Designing a minibinder for a bacterial BolA family transcriptional regulator

This site mixes charged and oily chemistry. A target helix presents arginines and a histidine among isoleucine, valine and tyrosine side chains, with a strand and loops alongside. A binder has to cover the nonpolar surface while finding partners for the polar groups it shields from water.

Target sequence: MRVQLNMNSTQRIAIIKQRLQEHFSPESLEVIDDSEKHRGHPGSLTGAGHYTVLIAAECFANKSRIVVHREIYGILNDLIPQEIHALQIKVLSAIS

Starting binder, 69 residues: QPLSPAVQQALRDGVDAMSMAARFSPEDAEGLRQVIREELLELAGGDPRIGERYFRIFLRLYREWLAAQ

Predicted structure:
């Protein structure tokens, strides 16, 4: 059993943003804690949450959205399930 | 009818992505399935019958992957 890190939602958002910024240099990045919108009892006493990532990056132009999803899951994999209970990813297209 | 290399790759990528998402909630798994459906429809040239055929192949491959674990 992994030792619980006492992170709050603000700290989780910051870590998610930092990793995605480092890996993709996105033109647009927003991370939303929407645990209340998906009402139910969290499965963790640490308050692990439900997050939505909205992201647009030039490097996605050469990748399918499937590959982008896979890469994001891989970048954040160690935060699941203790810090992130659920993760919704919305890949945004560039302004046309 | 043989599947193009691009469709074959998308099917493999879809199974890989779903296997990584197996720890997510049912809502998140549904969202990823819709992304996969949309990508396969684009590879089908927007033809919904061909796109649905590709998506059913994806579902079969993922079910086979699950059974092999």
């Amino acid at each position: 059993m992994r030792v619980q890190l006492n992170m709050n939602s603000t700290q989780r958002i910051a870590i998610i943003k930092q990793r995605l910024q480092e890996h993709f240099s996105p033109e647009s990045l927003e991370v939303i804690d929407d645990s209340e919108k998906h009402r139910g009892h969290p499965g963790s006493l640490t308050g692990a949450g439900h997050y939505t990532v909205l992201i647009a990056a030039e490097c996605f132009a050469n990748k399918s959205r499937i590959v982008v999803h896979r890469e994001i899951y891989g970048i954040l994999n160690d935060l699941i399930p203790q810090e992130i209970h659920a993760l919704q990813i919305k890949v945004l297209s560039a302004i046309s | 009818q043989p599947l193009s290399p691009a469709v074959q790759q998308a099917l493999r990528d879809g199974v890989d992505a779903m296997s990584m998402a197996a720890r997510f909630s049912p809502e998140d798994a549904e969202g990823l399935r819709q992304v996969i459906r949309e990508e396969l429809l684009e590879l089908a040239g927007g033809d919904p019958r061909i796109g649905e055929r590709y998506f059913r192949i994806f579902l079969r491959l993922y079910r086979e992957w699950l059974a092999a674990q």

The binder starts with helix 1 lying against the target's Arg70 and Tyr73, and helix 2 running from the target's Leu87 past His69 to Arg65 and Ile66. All structures and effects here come from computational prediction, and no binding was measured. Each variant is compared with the parent sequence, meaning the best design so far, and all mutations are in the binder.

Variant 1. What does D28V/L32N do in helix 2? Result: Predicted affinity falls. Asp28 hydrogen-bonds to the backbone of the target's Leu87, whereas valine only rests against Leu87 and Tyr73. Asn32 largely gives up the contact leucine makes with the target's His69 and Tyr73, and the binder's Asp13 loses its salt bridge to Arg70. Either mutation could be responsible.

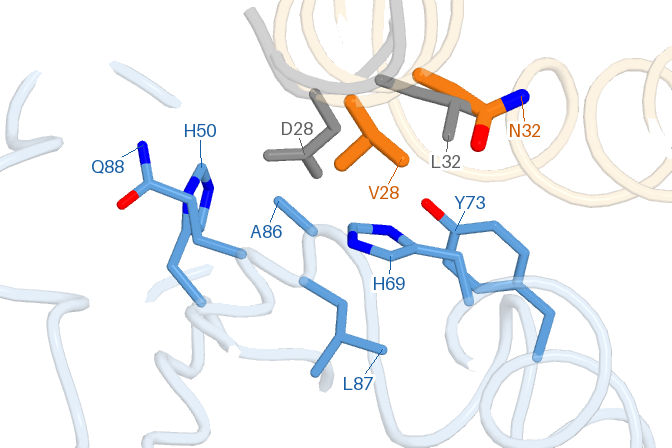
D28V/L32N near the target's His69, Tyr73 and Leu87, with old side chains in gray, new ones in orange and target residues in blue. Only one of the repeated predictions is pictured each time, with dashes for its possible hydrogen bonds; the description keeps to bonds found in a majority of the models.

Variant 2. How does G14F, in helix 1, affect the complex? Result: It is predicted to weaken binding sharply. Gly14 just grazes the target's Ile66, and with phenylalanine the binder has no reliably modelled placement. There may be no room for a ring where the helix passes so close, though no contacts are available to confirm this.

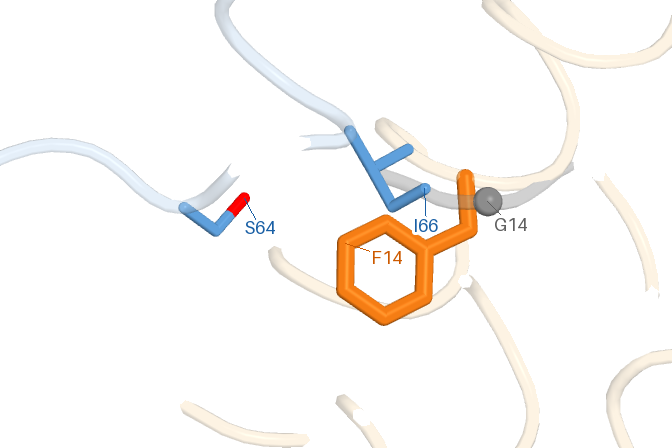
G14F beside the target's Ser64 and Ile66.

Variant 3. What follows from D28H? Result: Predicted affinity is about unchanged. Histidine keeps the hydrogen bond to the target's Leu87 backbone, adds one to Tyr73 and lies against both residues. The binder's Ser25 reaches His85, while Ala21 leaves Tyr73. This suggests that hydrogen bonding matters more at position 28 than negative charge. The parent sequence keeps Asp28.

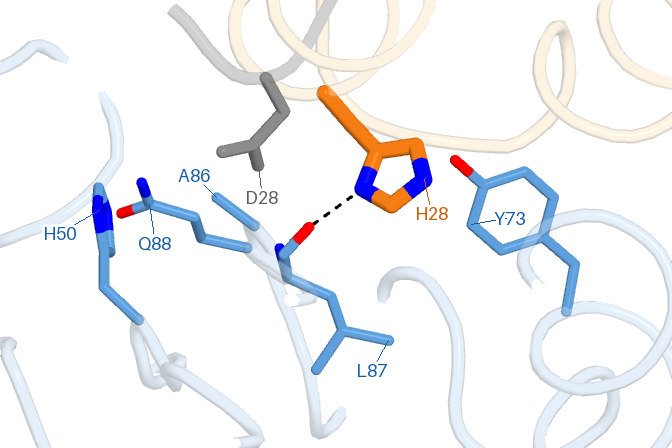
D28H with the target's Tyr73, Ala86 and Leu87.

Variant 4. What is the effect of D13Y in helix 1? Result: The mutation is predicted to weaken binding. Asp13 touches the target's Ile66 and Val67 and forms a salt bridge with Arg70. Tyrosine contacts Val67 and Arg70, but loses Ile66 and cannot offset the arginine's charge. A larger surface appears to be a poor trade for that ion pair.

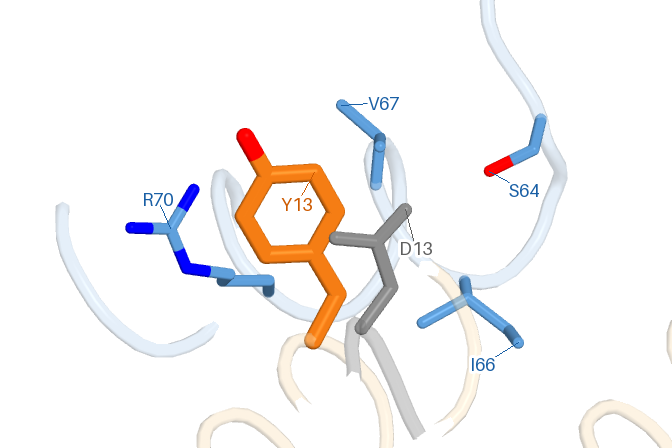
D13Y near the target's Ile66, Val67 and Arg70.

Variant 5. How does D16E/M20L fare in helix 1? Result: Predicted affinity rises. Glu16 keeps the salt bridge to the target's Arg70, and its longer chain also lies along the arginine. Leu20, like methionine, contacts Arg70 and Tyr73. Elsewhere, the binder's Phe24 gains Ile84 and Ser25 gains Ala86, while Leu32 loses Tyr73. A closer fit is plausible, but neither mutation can be credited alone. Both enter the parent sequence.

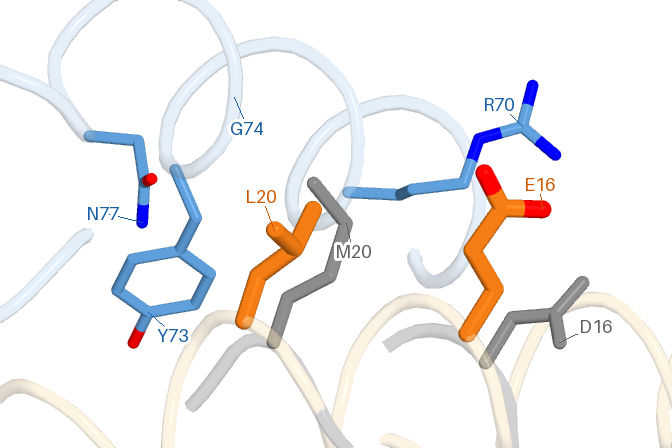
D16E/M20L facing the target's Arg70, Tyr73, Gly74 and Asn77.

Variant 6. What happens with M18L, also in helix 1? Result: It is predicted to strengthen binding. Neither side chain has a lasting contact with the target, so the effect is presumably indirect, perhaps through how the binder's helices sit together. The binder's Phe24 now reaches the target's Leu76 and Asn77, and Asp28 hydrogen-bonds to Tyr73. In exchange, Asp13 draws away from Ile66, Leu20 from Tyr73 and Arg23 from Ile80. Leu18 is carried forward with Glu16 and Leu20.

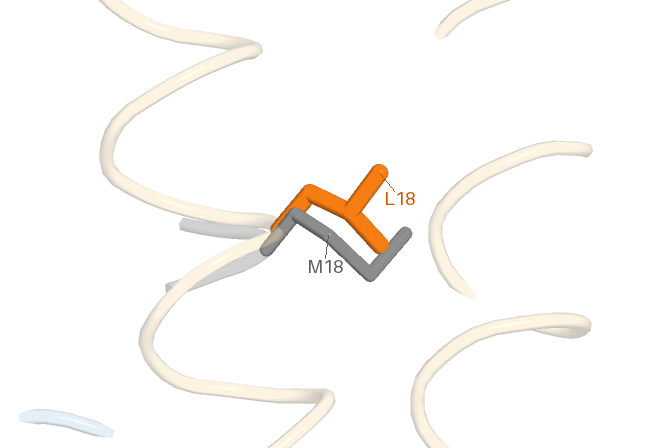
M18L, with no target residue close enough to be drawn.

Variant 7. What does E16R/L20F change? Result: Predicted affinity falls steeply. Arg16 replaces a salt bridge with a positive charge next to the target's Arg70. Phe20 presses on Arg70, Tyr73 and Gly74, which leucine only brushes, yet the binder's Asp28 loses its hydrogen bond to Tyr73 and Val35 leaves Ile66. Charge repulsion, a ring that displaces the helix, or both could account for the drop.

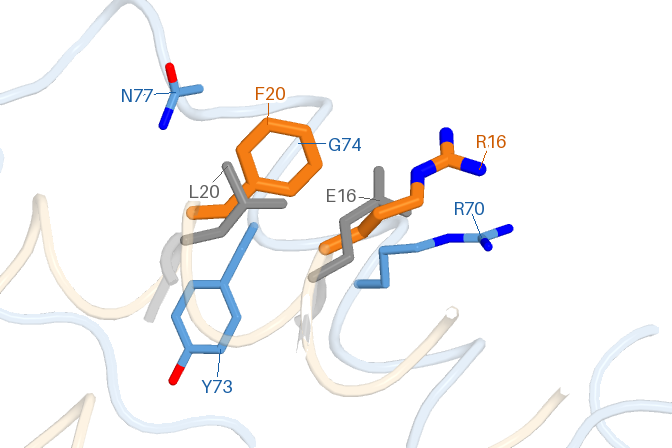
E16R/L20F opposite the target's Arg70, Tyr73 and Gly74.

Variant 8. What comes of A21I/E39K, one mutation in each helix? Result: The pair is predicted to weaken binding greatly. Ile21 contacts the target's Tyr73 as alanine does, and Lys39 keeps Ile66 while adding Ser64. However, the binder's Phe24 loses Leu76, Asn77 and Ile84. The extra bulk at 21 may push Phe24 out of place, and lysine may be unwelcome near the target's Arg65, but the two effects cannot be separated.

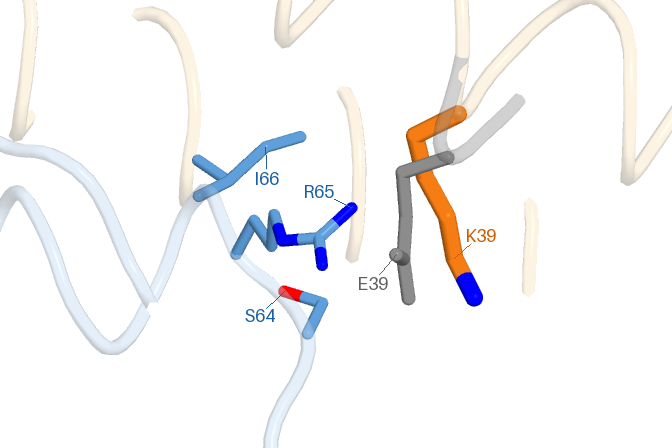
E39K near the target's Ser64, Arg65 and Ile66.

Variant 9. What does R23K/D28E do, with both charges preserved? Result: Predicted affinity falls. Arg23 hydrogen-bonds to the target's Asn77, which lysine scarcely reaches. Glu28 still bonds to Tyr73 but loses Leu87, including the backbone hydrogen bond. The binder's Phe24 also slips from Asn77. At one or both positions, side-chain length and shape seem to matter beyond charge.

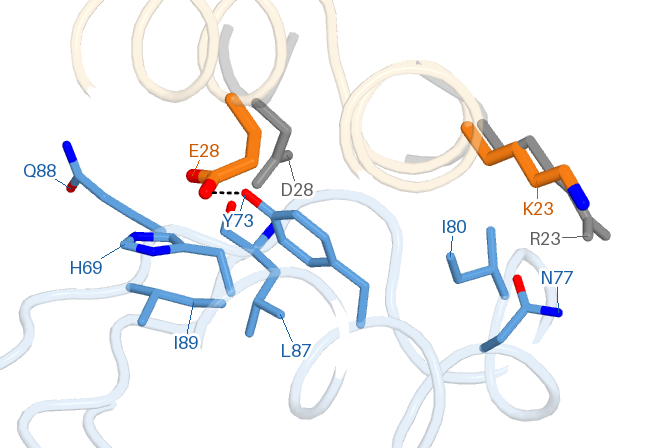
R23K/D28E among the target's Tyr73, Asn77, Ile80 and Leu87.

Variant 10. How does helix 2 respond to V35H/E39N? Result: There is a large fall in predicted affinity. In the parent sequence, Val35 nestles against the target's Arg65, Ile66 and His69, and Glu39 touches Ile66. The variant's position on the target is too uncertain to assign new contacts. A larger, polar ring may fit badly at 35, and losing negative charge near Arg65 could also contribute.

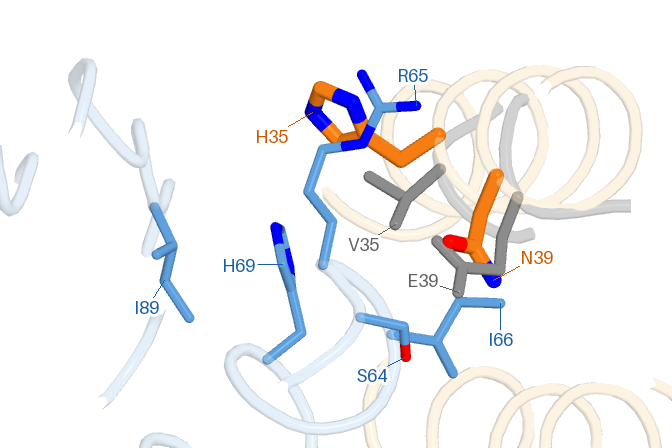
V35H/E39N beside the target's Arg65, Ile66 and His69.

Variant 11. What is the effect of E16A? Result: Predicted affinity holds about steady. Alanine gives up the salt bridge and nearly all contact with the target's Arg70. That ion pair thus seems dispensable, perhaps because the binder's Asp13 still pairs with the same arginine. This hints, without proving it, that Leu20 mattered more in variant 5. Glu16 stays in the parent sequence.

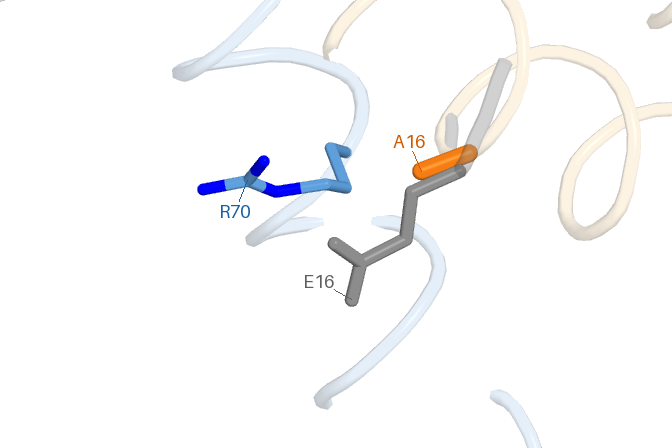
E16A next to the target's Arg70.

Variant 12. How does L20Q/R23T fare? Result: Binding is predicted to weaken markedly. Gln20, like leucine, only skims the target's Arg70, Tyr73 and Gly74, while Thr23 loses arginine's hydrogen bond to Asn77 and makes no lasting contact. The binder's Phe24 loses Leu76 and Ile84, and Asp28 no longer bonds to Tyr73. Either mutation might loosen this end of the interface.

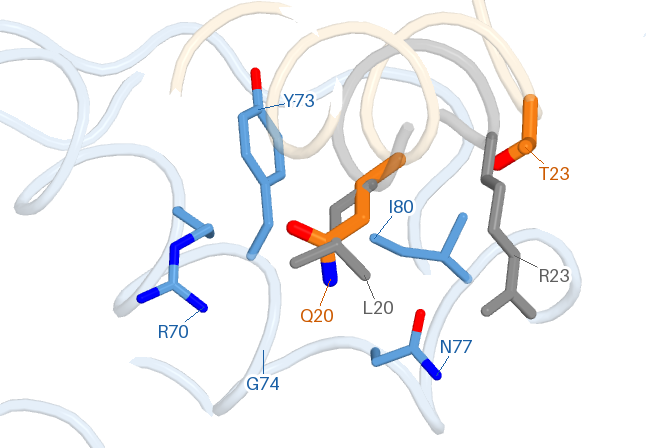
L20Q/R23T near the target's Arg70, Tyr73, Gly74 and Asn77.

Variant 13. What does P26G do at the start of helix 2? Result: Predicted affinity falls a long way. Neither residue consistently touches the target, yet the binder's Phe24 loses Leu76, Asp28 loses its hydrogen bond to Tyr73, and Val35 loses Ile66. Proline restricts the backbone and often suits the start of a helix, whereas glycine is flexible. Pro26 therefore probably steadies the turn between Phe24 and Asp28.

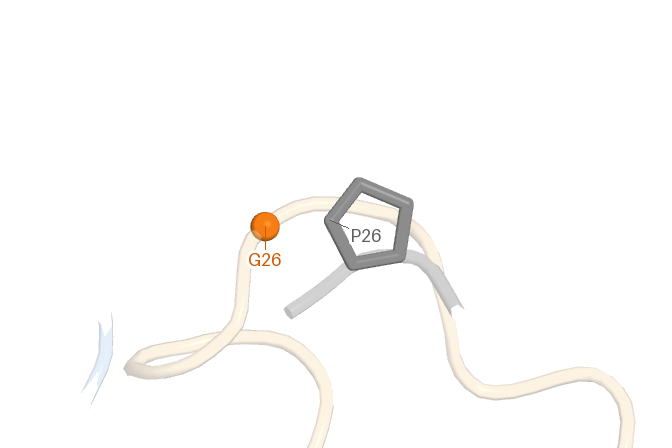
P26G, with the old binder laid onto the new pose and no target residue close enough to be drawn.

Variant 14. What follows from L20S? Result: This mutation is predicted to weaken binding severely. Leucine lightly touches the target's Arg70, Tyr73, Gly74 and Asn77, and serine keeps only a faint contact with Tyr73. The binder's Phe24 loses Leu76 and Asn77, and Asp28 loses its bond to Tyr73. Leucine's nonpolar bulk may support these neighbors, and it also favors a helix more than serine does. Variants 7 and 12 are consistent with a preference for a medium-sized nonpolar residue, though each carries a second mutation.

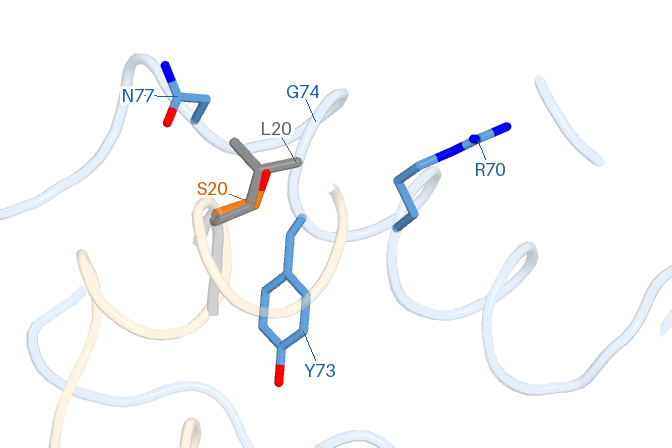
L20S facing the target's Arg70, Tyr73, Gly74 and Asn77.

Variant 15. What happens with D28L? Result: Predicted affinity falls sharply. Leucine contacts the target's Tyr73, Ile80 and Leu87, but cannot make aspartate's hydrogen bonds to Tyr73 and the Leu87 backbone. The binder's Arg23 also loses its bond to Asn77, and Phe24 leaves Leu76 and Ile84. The backbone bond looks important: aspartate and histidine make it, while the valine, glutamate and leucine variants all lack it and fare worse.

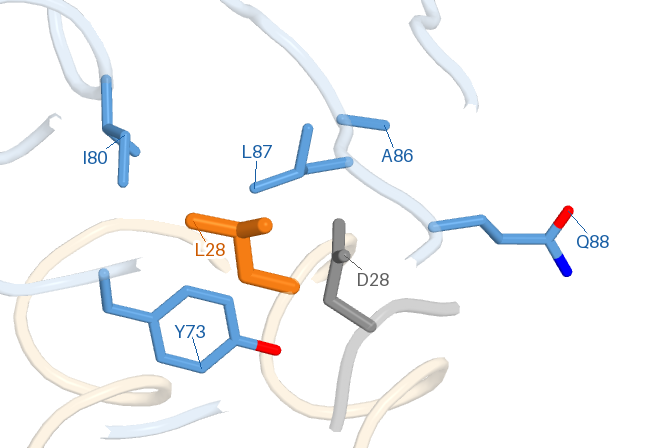
D28L among the target's Tyr73, Ile80 and Leu87.

Variant 16. What is the outcome of R23N/V35D? Result: The pair is predicted to weaken binding substantially. Asn23 loses the hydrogen bond to the target's Asn77 and only grazes Ile80 and Pro81. Asp35 gains a hydrogen bond to His69 but gives up valine's contacts with Arg65 and Ile66. The binder's Phe24 shifts from Leu76 and Asn77 toward Ala86. The new bond seems not to repay these losses, although the share of each mutation is unknown.

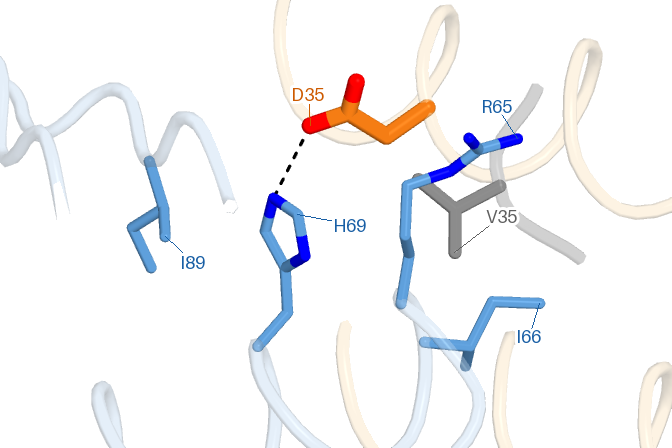
V35D beside the target's Arg65, Ile66 and His69.

The best design overall is variant 6, which differs from the start by D16E/M18L/M20L. Its predicted affinity is much higher, and its interface is modelled with confidence.

Final sequence: QPLSPAVQQALRDGVEALSLAARFSPEDAEGLRQVIREELLELAGGDPRIGERYFRIFLRLYREWLAAQ

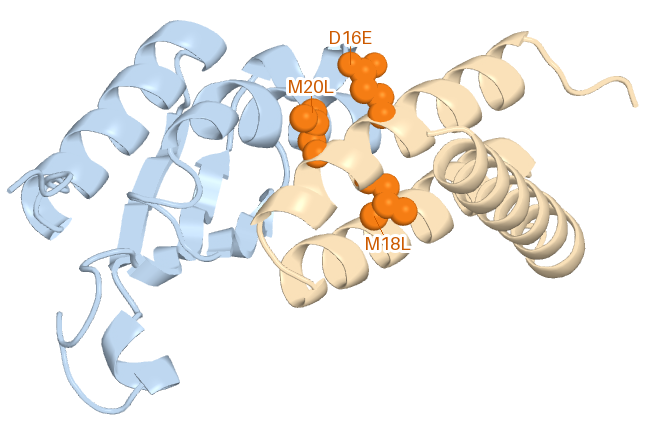
The whole final complex, with the target in pale blue, the binder in pale orange and side chains that differ from the start as orange spheres.

The predictions favor a binder that seats Phe24 among the target's Tyr73, Leu76, Asn77, Ile80, Ile84 and Leu87. Phe24 itself is never mutated, but many weaker variants erode its contacts. Beside it, position 28 calls for a polar side chain that can bond to the Leu87 backbone, such as aspartate or histidine. Aspartate at 13 suits the target's Arg70, while position 16 accepts glutamate or alanine. Leucine is favored at 20, and Leu18 and Pro26 appear to support the interface indirectly.

Evidence from paired mutations is less certain, but it favors keeping Arg23 for the target's Asn77, a small Ala21 against Tyr73, and nonpolar Leu32, Val35 and the acidic Glu39 along the stretch from Arg65 to His69. The predictions argue against a ring at 13 or 14, serine at 20, glycine at 26 and a purely hydrophobic residue at 28, and more tentatively against positive charge at 16 or 39 and polar residues at 35.